# Mutating a nanobody against archaeal S30EA

The nanobody covers a surface made of a helix, nearby strands and the N-terminal end of its target, an archaeal sigma 54 modulation protein/ribosomal protein S30EA.

Target sequence: MGKVNQKEFIKFVGIKEEDSFERSQAIAEGEKTFLKLKPIIKSETNLKVHVKAFEVEGRRKKYSVTSMLRSPDHFFEAKSEKWAFLEAVRDSLKTLELTVKRKMKR

Starting nanobody: QVQLVESGGGLVRPGGSLRLSCAASGSSVSDLSMGWYRQAPGKQRELVARILLNGDTIYADSVKGRFTISRDNAKNAVYLQMNSLKPEDTAVYYCNAFSYGVNDGEYWGQGTQVTVSS

Predicted starting complex, target first:
């Protein structure tokens, strides 16, 4: 079944039920963030974006997004809660980026 | 599992053009973020162009205006149109994909040689 590099990947969890256009935008944001941060880490790295949707006060959904960047020597995590799916994803990824750059002094 | 097969490499004179193709199997290209990387002898593999799931494109500065990446869902393939080729474009070109469907992960093709020489 050929070679697959499973250690350097991007995974999204919990986005299956979102609009297909919004899913593609969220994934693109994650890829852009990953491509920006990977050179900073300098080792095999993966990004996981975990989305949870939950109802608040009846019918309105709120989104909790956790973005995690993991390598053998490092683990970074950022969380965001927003009423809009893409806003939560973007905010979580931006917060992750700032955290990585601060900790790695970039 | 996703498999990627490159084709279209070859020998071309400076100023010439080539079109690389990457056929995907095991997943629809609509679930794949795909791109091209290249590696010249003695150099690190570098990003050339990438087309993201939402259709956004990313190009290395060294190829902007000369190379165009595109996706064809009907043929389940991505293409790299390379115009105004220079000797410094000589490299093995690799197709890459990130899969966000059933088989999450990163996948690479075997590579196709592009040689730009008199």
């Amino acid at each position: 079944m050929g070679k697959v590099n499973q250690k350097e990947f991007i995974k999204f969890v919990g986005i299956k039920e979102e609009d297909s256009f919004e899913r593609s935008q969220a994934i693109a944001e994650g890829e852009k963030t990953f491509l920006k941060l990977k050179p900073i880490i300098k080792s095999e790295t993966n990004l996981k974006v975990h989305v949870k949707a939950f109802e608040v006060e009846g019918r309105r959904k709120k989104y909790s997004v956790t973005s995690m960047l993991r390598s053998p020597d490092h683990f970074f995590e950022a969380k965001s809660e927003k009423w809009a799916f893409l806003e939560a994803v973007r905010d979580s990824l931006k917060t992750l980026e700032l955290t990585v750059k601060r900790k790695m002094k970039r | 599992q996703v498999q990627l097969v490159e084709s279209g490499g070859g020998l071309v004179r400076p100023g010439g053009s080539l079109r690389l193709s990457c056929a995907a199997s095991g997943s629809s290209v609509s679930d794949l973020s795909m791109g091209w990387y290249r590696q010249a002898p003695g150099k690190q593999r570098e990003l050339v162009a990438r087309i993201l799931l939402n259709g956004d494109t990313i190009y290395a500065d060294s190829v902007k205006g000369r190379f165009t990446i595109s996706r064809d869902n009907a043929k389940n393939a991505v293409y790299l149109q390379m115009n105004s080729l220079k000797p410094e474009d000589t490299a093995v070109y690799y197709c890459n994909a990130f899969s966000y469907g059933v088989n999450d992960g990163e996948y690479w093709g075997q590579g196709t040689q592009v040689t730009v020489s008199s």

Numbering runs sequentially along each chain, with no antibody scheme. All structures and binding outcomes here are computed, not measured. Each round mutates the current lead, initially the starting nanobody, and is compared with it.

## Round 1: Y100F

In this model, Y100F appears to leave the binder far worse at binding the target. In CDR3, Y100 lies against target I10, F12, I27 and E31 and hydrogen-bonds to E31. Phenylalanine lacks the hydroxyl, and the variant cannot be placed confidently, suggesting that a polar group matters here.

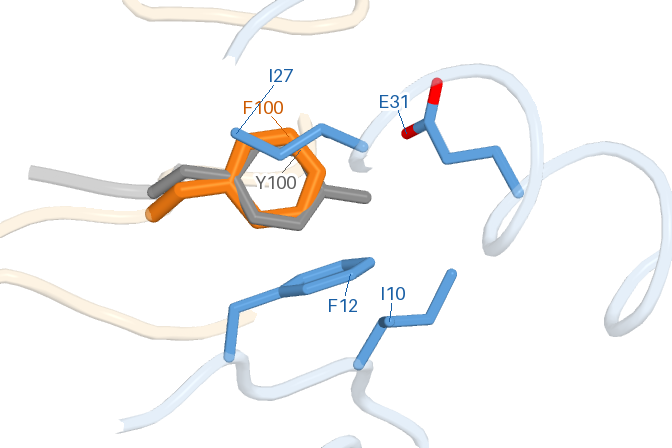
Y100F overlaid on the earlier pose near target I10, F12, I27 and E31, with the old side chain gray, the new one orange and target residues blue. Throughout, dashed lines are the polar contacts of just the one model drawn; a bond that most other predictions lack is treated as absent in the text.

## Round 2: F98W, Y100H and D104L

As for F98W, Y100H and D104L, all in CDR3, the binder is predicted to end up binding better, and this becomes the current lead. F98 packs only against target I10, whereas the larger W98 also reaches E31, F34 and L35. H100 gives up target F12 but keeps the other contacts, including the E31 hydrogen bond, and adds one to the I10 backbone. D104 grazes target K11, while L104 rests on F9 and K11. Any of the three may contribute.

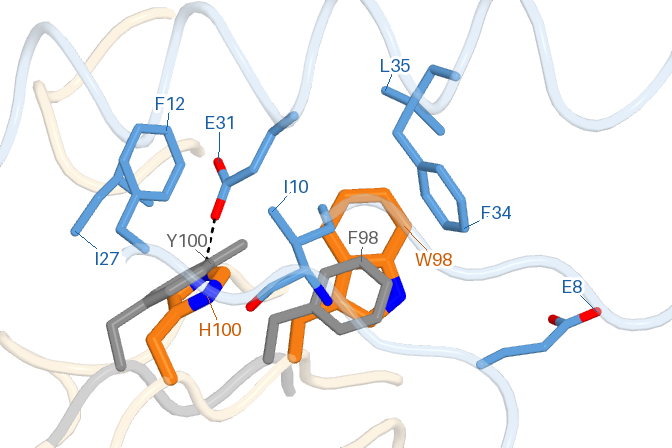
Y100H and F98W with target I10, I27, E31, F34 and L35.

## Round 3: R50S

Once the R50S variant is adopted, the binder is predicted to hold the target far more loosely. No reliable pose emerges. R50, in CDR2, only brushes target L35, so its contacts do not explain the loss.

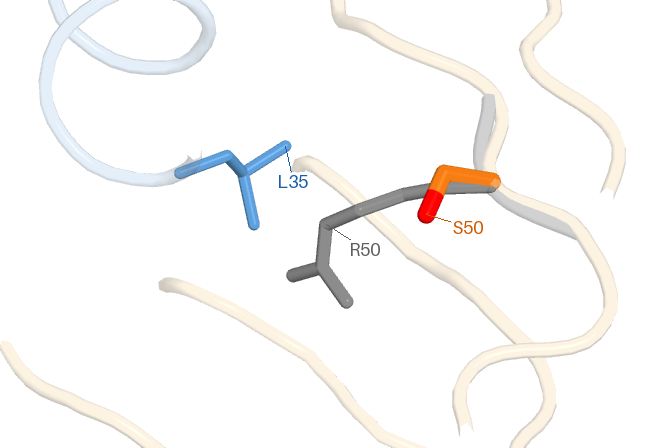
R50S overlaid on the earlier pose beside target L35.

## Round 4: S33R, L53V and G105A

The binder is changed by S33R, L53V and G105A. What follows for predicted binding is severe impairment. In the lead, S33 (CDR1) hydrogen-bonds to target E31, L53 (CDR2) meets I27, and G105 (CDR3) skims N5, Q6, E8 and F9. Arginine may be too bulky, valine too short or alanine too restrictive, but the pose is uncertain and the effects are inseparable.

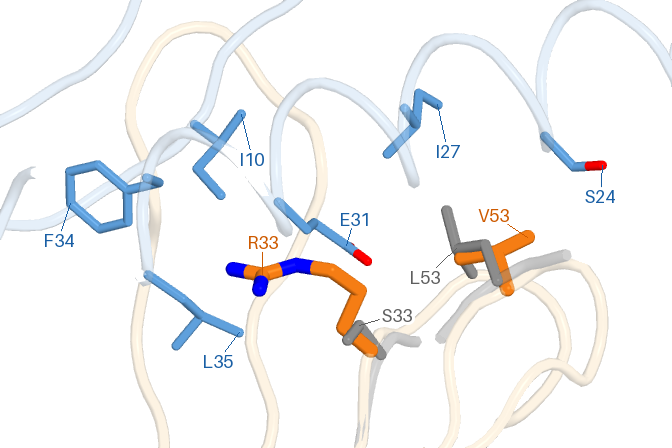
S33R and L53V overlaid on the earlier pose near target S24, I27 and E31.

## Round 5: L52T, N54D and L104I

L52T, N54D and L104I appear to make the modelled binder much poorer at binding. In CDR2, L52 covers target A28, E31 and K32, while N54 sits against S24, Q25 and A28 and hydrogen-bonds to Q25. Threonine offers less nonpolar surface, aspartate cannot donate a side-chain hydrogen bond, and isoleucine changes the shape facing target F9 and K11. With no trustworthy pose, the cause stays open.

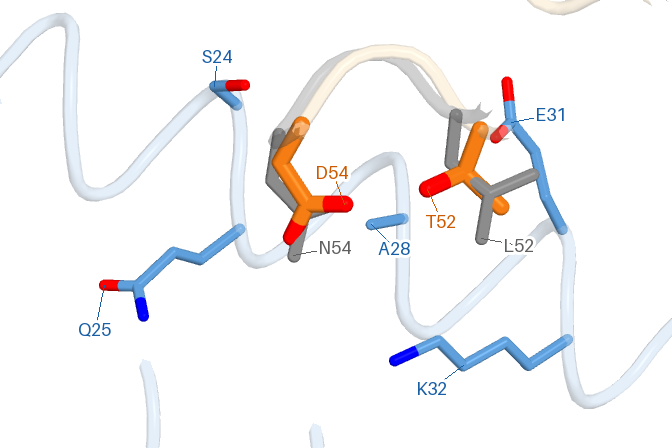
N54D and L52T with target S24, Q25, A28, E31 and K32.

## Round 6: L53F

With L53F, the binder ends up binding far better in the prediction, and the variant becomes the current lead. L53 packs only against target I27. F53 spans S24 and I27, and a backbone hydrogen bond links it with E31. The broad ring probably covers the helix better and helps seat CDR2.

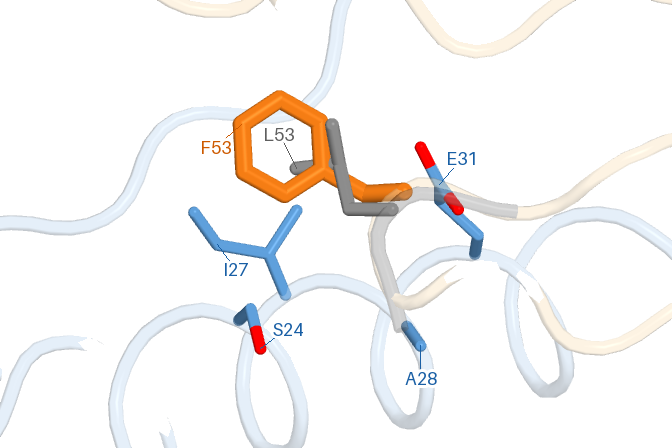
L53F with target S24, I27, A28 and E31.

## Round 7: D56N

Once D56N is introduced, the binder is expected to bind much more weakly. D56, in CDR2, forms a salt bridge with target K32. Asparagine is similar in size but neutral, and the model finds no convincing pose, so the charge is probably what matters.

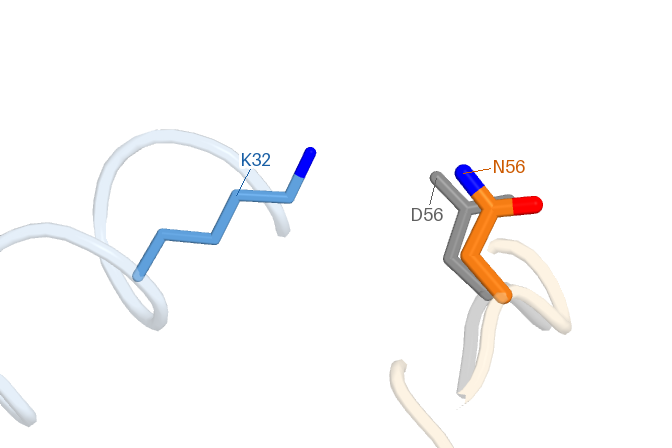
D56N overlaid on the earlier pose beside target K32.

## Round 8: F53L, I58L and H100Y

The binder receives F53L, I58L and H100Y, and a large drop in predicted binding follows. L53 retains only target I27, and CDR2 position 58 just grazes L35 either way. Y100 regains target F12 but loses the bond to the I10 backbone. Binder L104 also leaves F9, and binder E106 loses its backbone bond to E8. Undoing round 6 could account for much of this, though no mutation is isolated here.

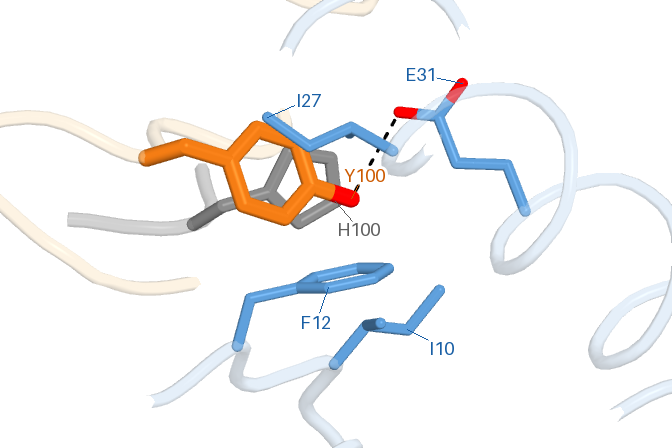
H100Y with target I10, F12, I27 and E31.

## Round 9: R50E, L52E and L104Y

In the model, R50E, L52E and L104Y leave the binder far less able to bind. The complex has no dependable pose. R50E reverses a charge near target L35, L52E puts an acid where leucine meets target E31, and L104Y adds bulk by F9 and K11. Repulsion and crowding are both plausible.

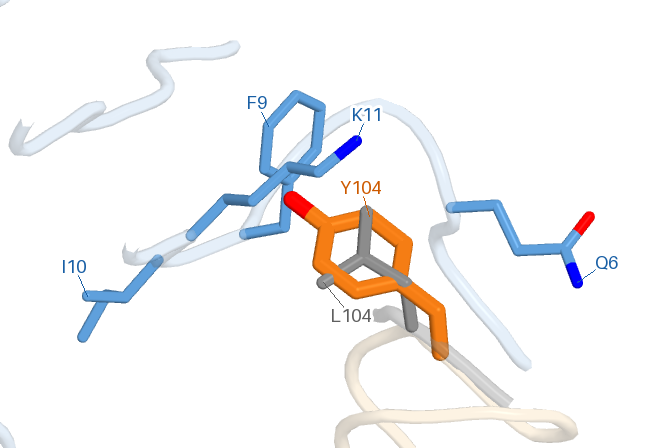
L104Y overlaid on the earlier pose near target Q6, F9, I10 and K11.

## Round 10: L104Q

As for L104Q, predicted binding ends up much worse. Glutamine keeps target K11 but loses F9. Binder W98 trades target E31 and L35 for E8 and F9, and binder N54 loses S24. Leucine's nonpolar contact with F9 may therefore help position the wider interface.

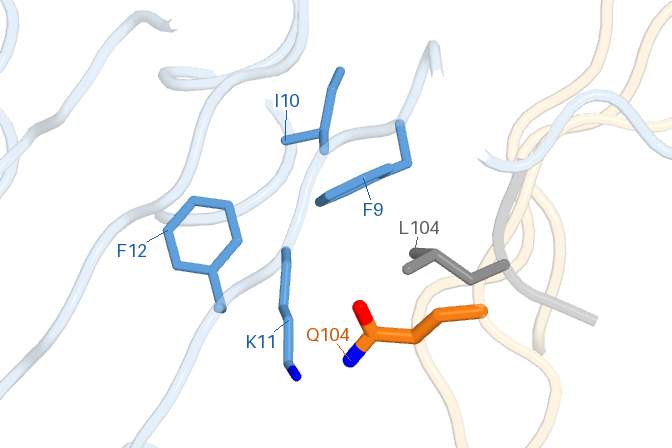
L104Q with target F9, I10, K11 and F12.

## Round 11: L52P, N54Q and L104P

Once L52P, N54Q and L104P are in place, the binder is predicted to bind far more loosely. No pose is credible. Prolines constrain the backbone and replace leucines that pack on the target's helix and strand, while glutamine lengthens the side chain bonded to target Q25. Each could be disruptive.

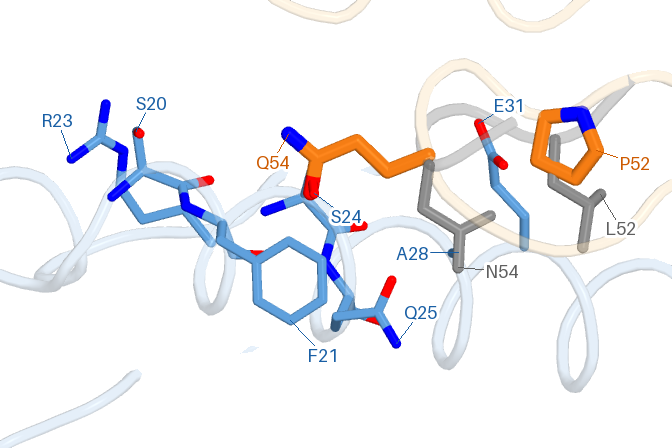
N54Q and L52P overlaid on the earlier pose near target S24, Q25, A28 and E31.

## Round 12: W98R, H100Y and L104F

The binder is altered by W98R, H100Y and L104F. The computed result is impaired binding. R98 only skims target I10 and F34, where tryptophan packs broadly. Y100 regains target F12 but makes neither of histidine's hydrogen bonds, and F104 leaves F9 and K11, merely brushing I10. Binder E106 loses its bond to E8. A new contact between binder L47 and target L35 apparently cannot offset the looser CDR3.

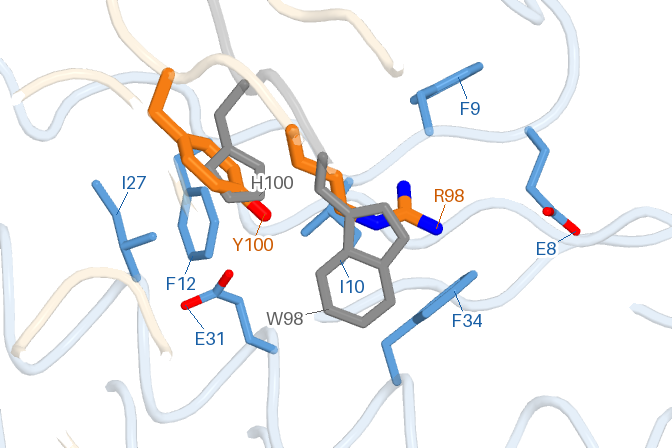
H100Y and W98R with target I10, F12, I27, E31 and F34.

## Round 13: S33Y, D56N and L104V

In this model, S33Y, D56N and L104V seem to leave the binder far worse at binding. Its placement is uncertain. Tyrosine adds bulk beside target E31, and valine has less reach toward F9 and K11. D56N, which removes the K32 salt bridge, is damaging alone, so little can be inferred about the other two.

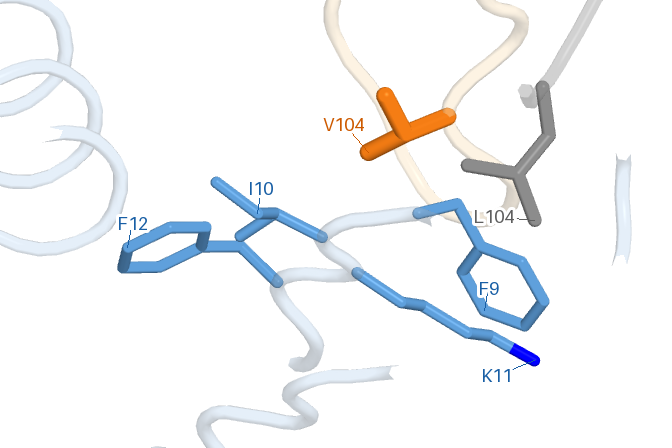
L104V with target F9, I10, K11 and F12.

## Round 14: E106P

With E106P, the binder is expected to end up binding much worse. E106, in CDR3, lies near the like-charged target E8 but makes backbone-to-backbone hydrogen bonds with N5 and E8. Proline, which has no backbone NH, loses both and simply rests against E8. That pairing probably outweighs any relief from repulsion.

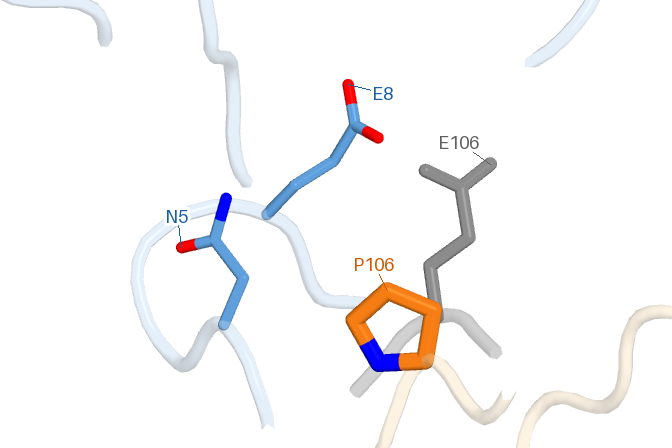
E106P with target N5 and E8.

## Round 15: N54Q

Once N54Q is adopted, the modelled binder grips the target far less tightly. The amide remains, yet no confident placement is found. One extra methylene may spoil the fit against target S24, Q25 and A28 and misalign the Q25 hydrogen bond.

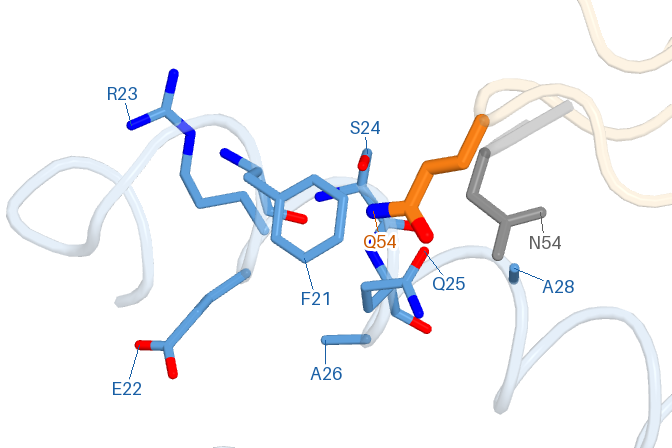
N54Q overlaid on the earlier pose near target S24, Q25 and A28.

## Round 16: L52W

The binder is changed by L52W, and predicted binding falls sharply. The pose is unresolved. Leucine fits against target A28 and between E31 and K32, where tryptophan is probably too large.

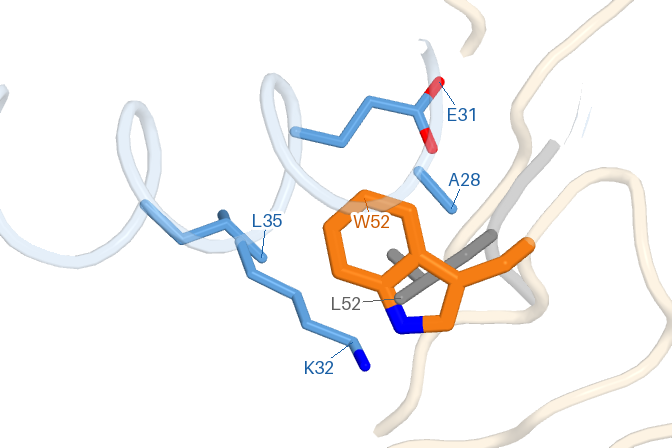
L52W overlaid on the earlier pose near target A28, E31, K32 and L35.

## The final design

The best design is the round 6 lead, carrying L53F, F98W, Y100H and D104L. It has a confidently modelled interface and is predicted to bind far better than the start.

Final nanobody: QVQLVESGGGLVRPGGSLRLSCAASGSSVSDLSMGWYRQAPGKQRELVARILFNGDTIYADSVKGRFTISRDNAKNAVYLQMNSLKPEDTAVYYCNAWSHGVNLGEYWGQGTQVTVSS

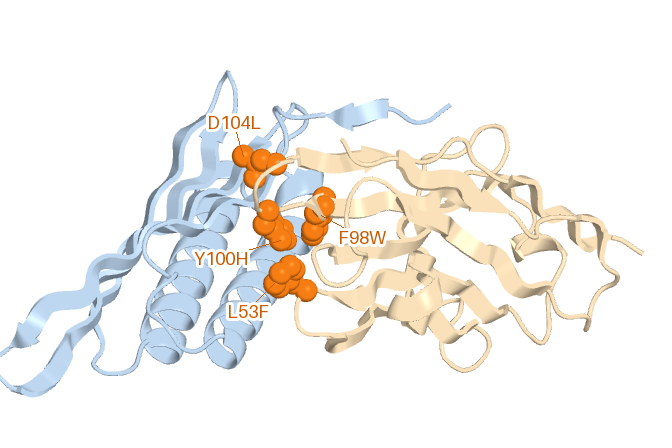
The whole final complex, with the target pale blue, the binder pale orange and side chains that differ from the start as orange spheres.

## What this target wants from a binder

Along the target's helix, the predictions favor an aromatic ring at binder position 53 over S24 and I27, a medium-sized nonpolar residue at 52, a short amide at 54 for Q25, and an acid at 56 for K32. Binder S33 hydrogen-bonds to target E31, though it is never varied alone.

In CDR3, they favor W98, H100 and L104 as a set: a broad ring bridging target I10 and the helix, a polar ring bonding to E31 and the I10 backbone, and a leucine against F9 and K11. Binder E106 and framework W108 pair with the target's N-terminal backbone, while Y107 and Q110 rest on target V4 and M1.

The predictions argue against tryptophan at 52, glutamine at 54 or 104, neutralizing 56, phenylalanine at 100 and proline at 106. They also favor keeping R50, despite its minimal contact with the target.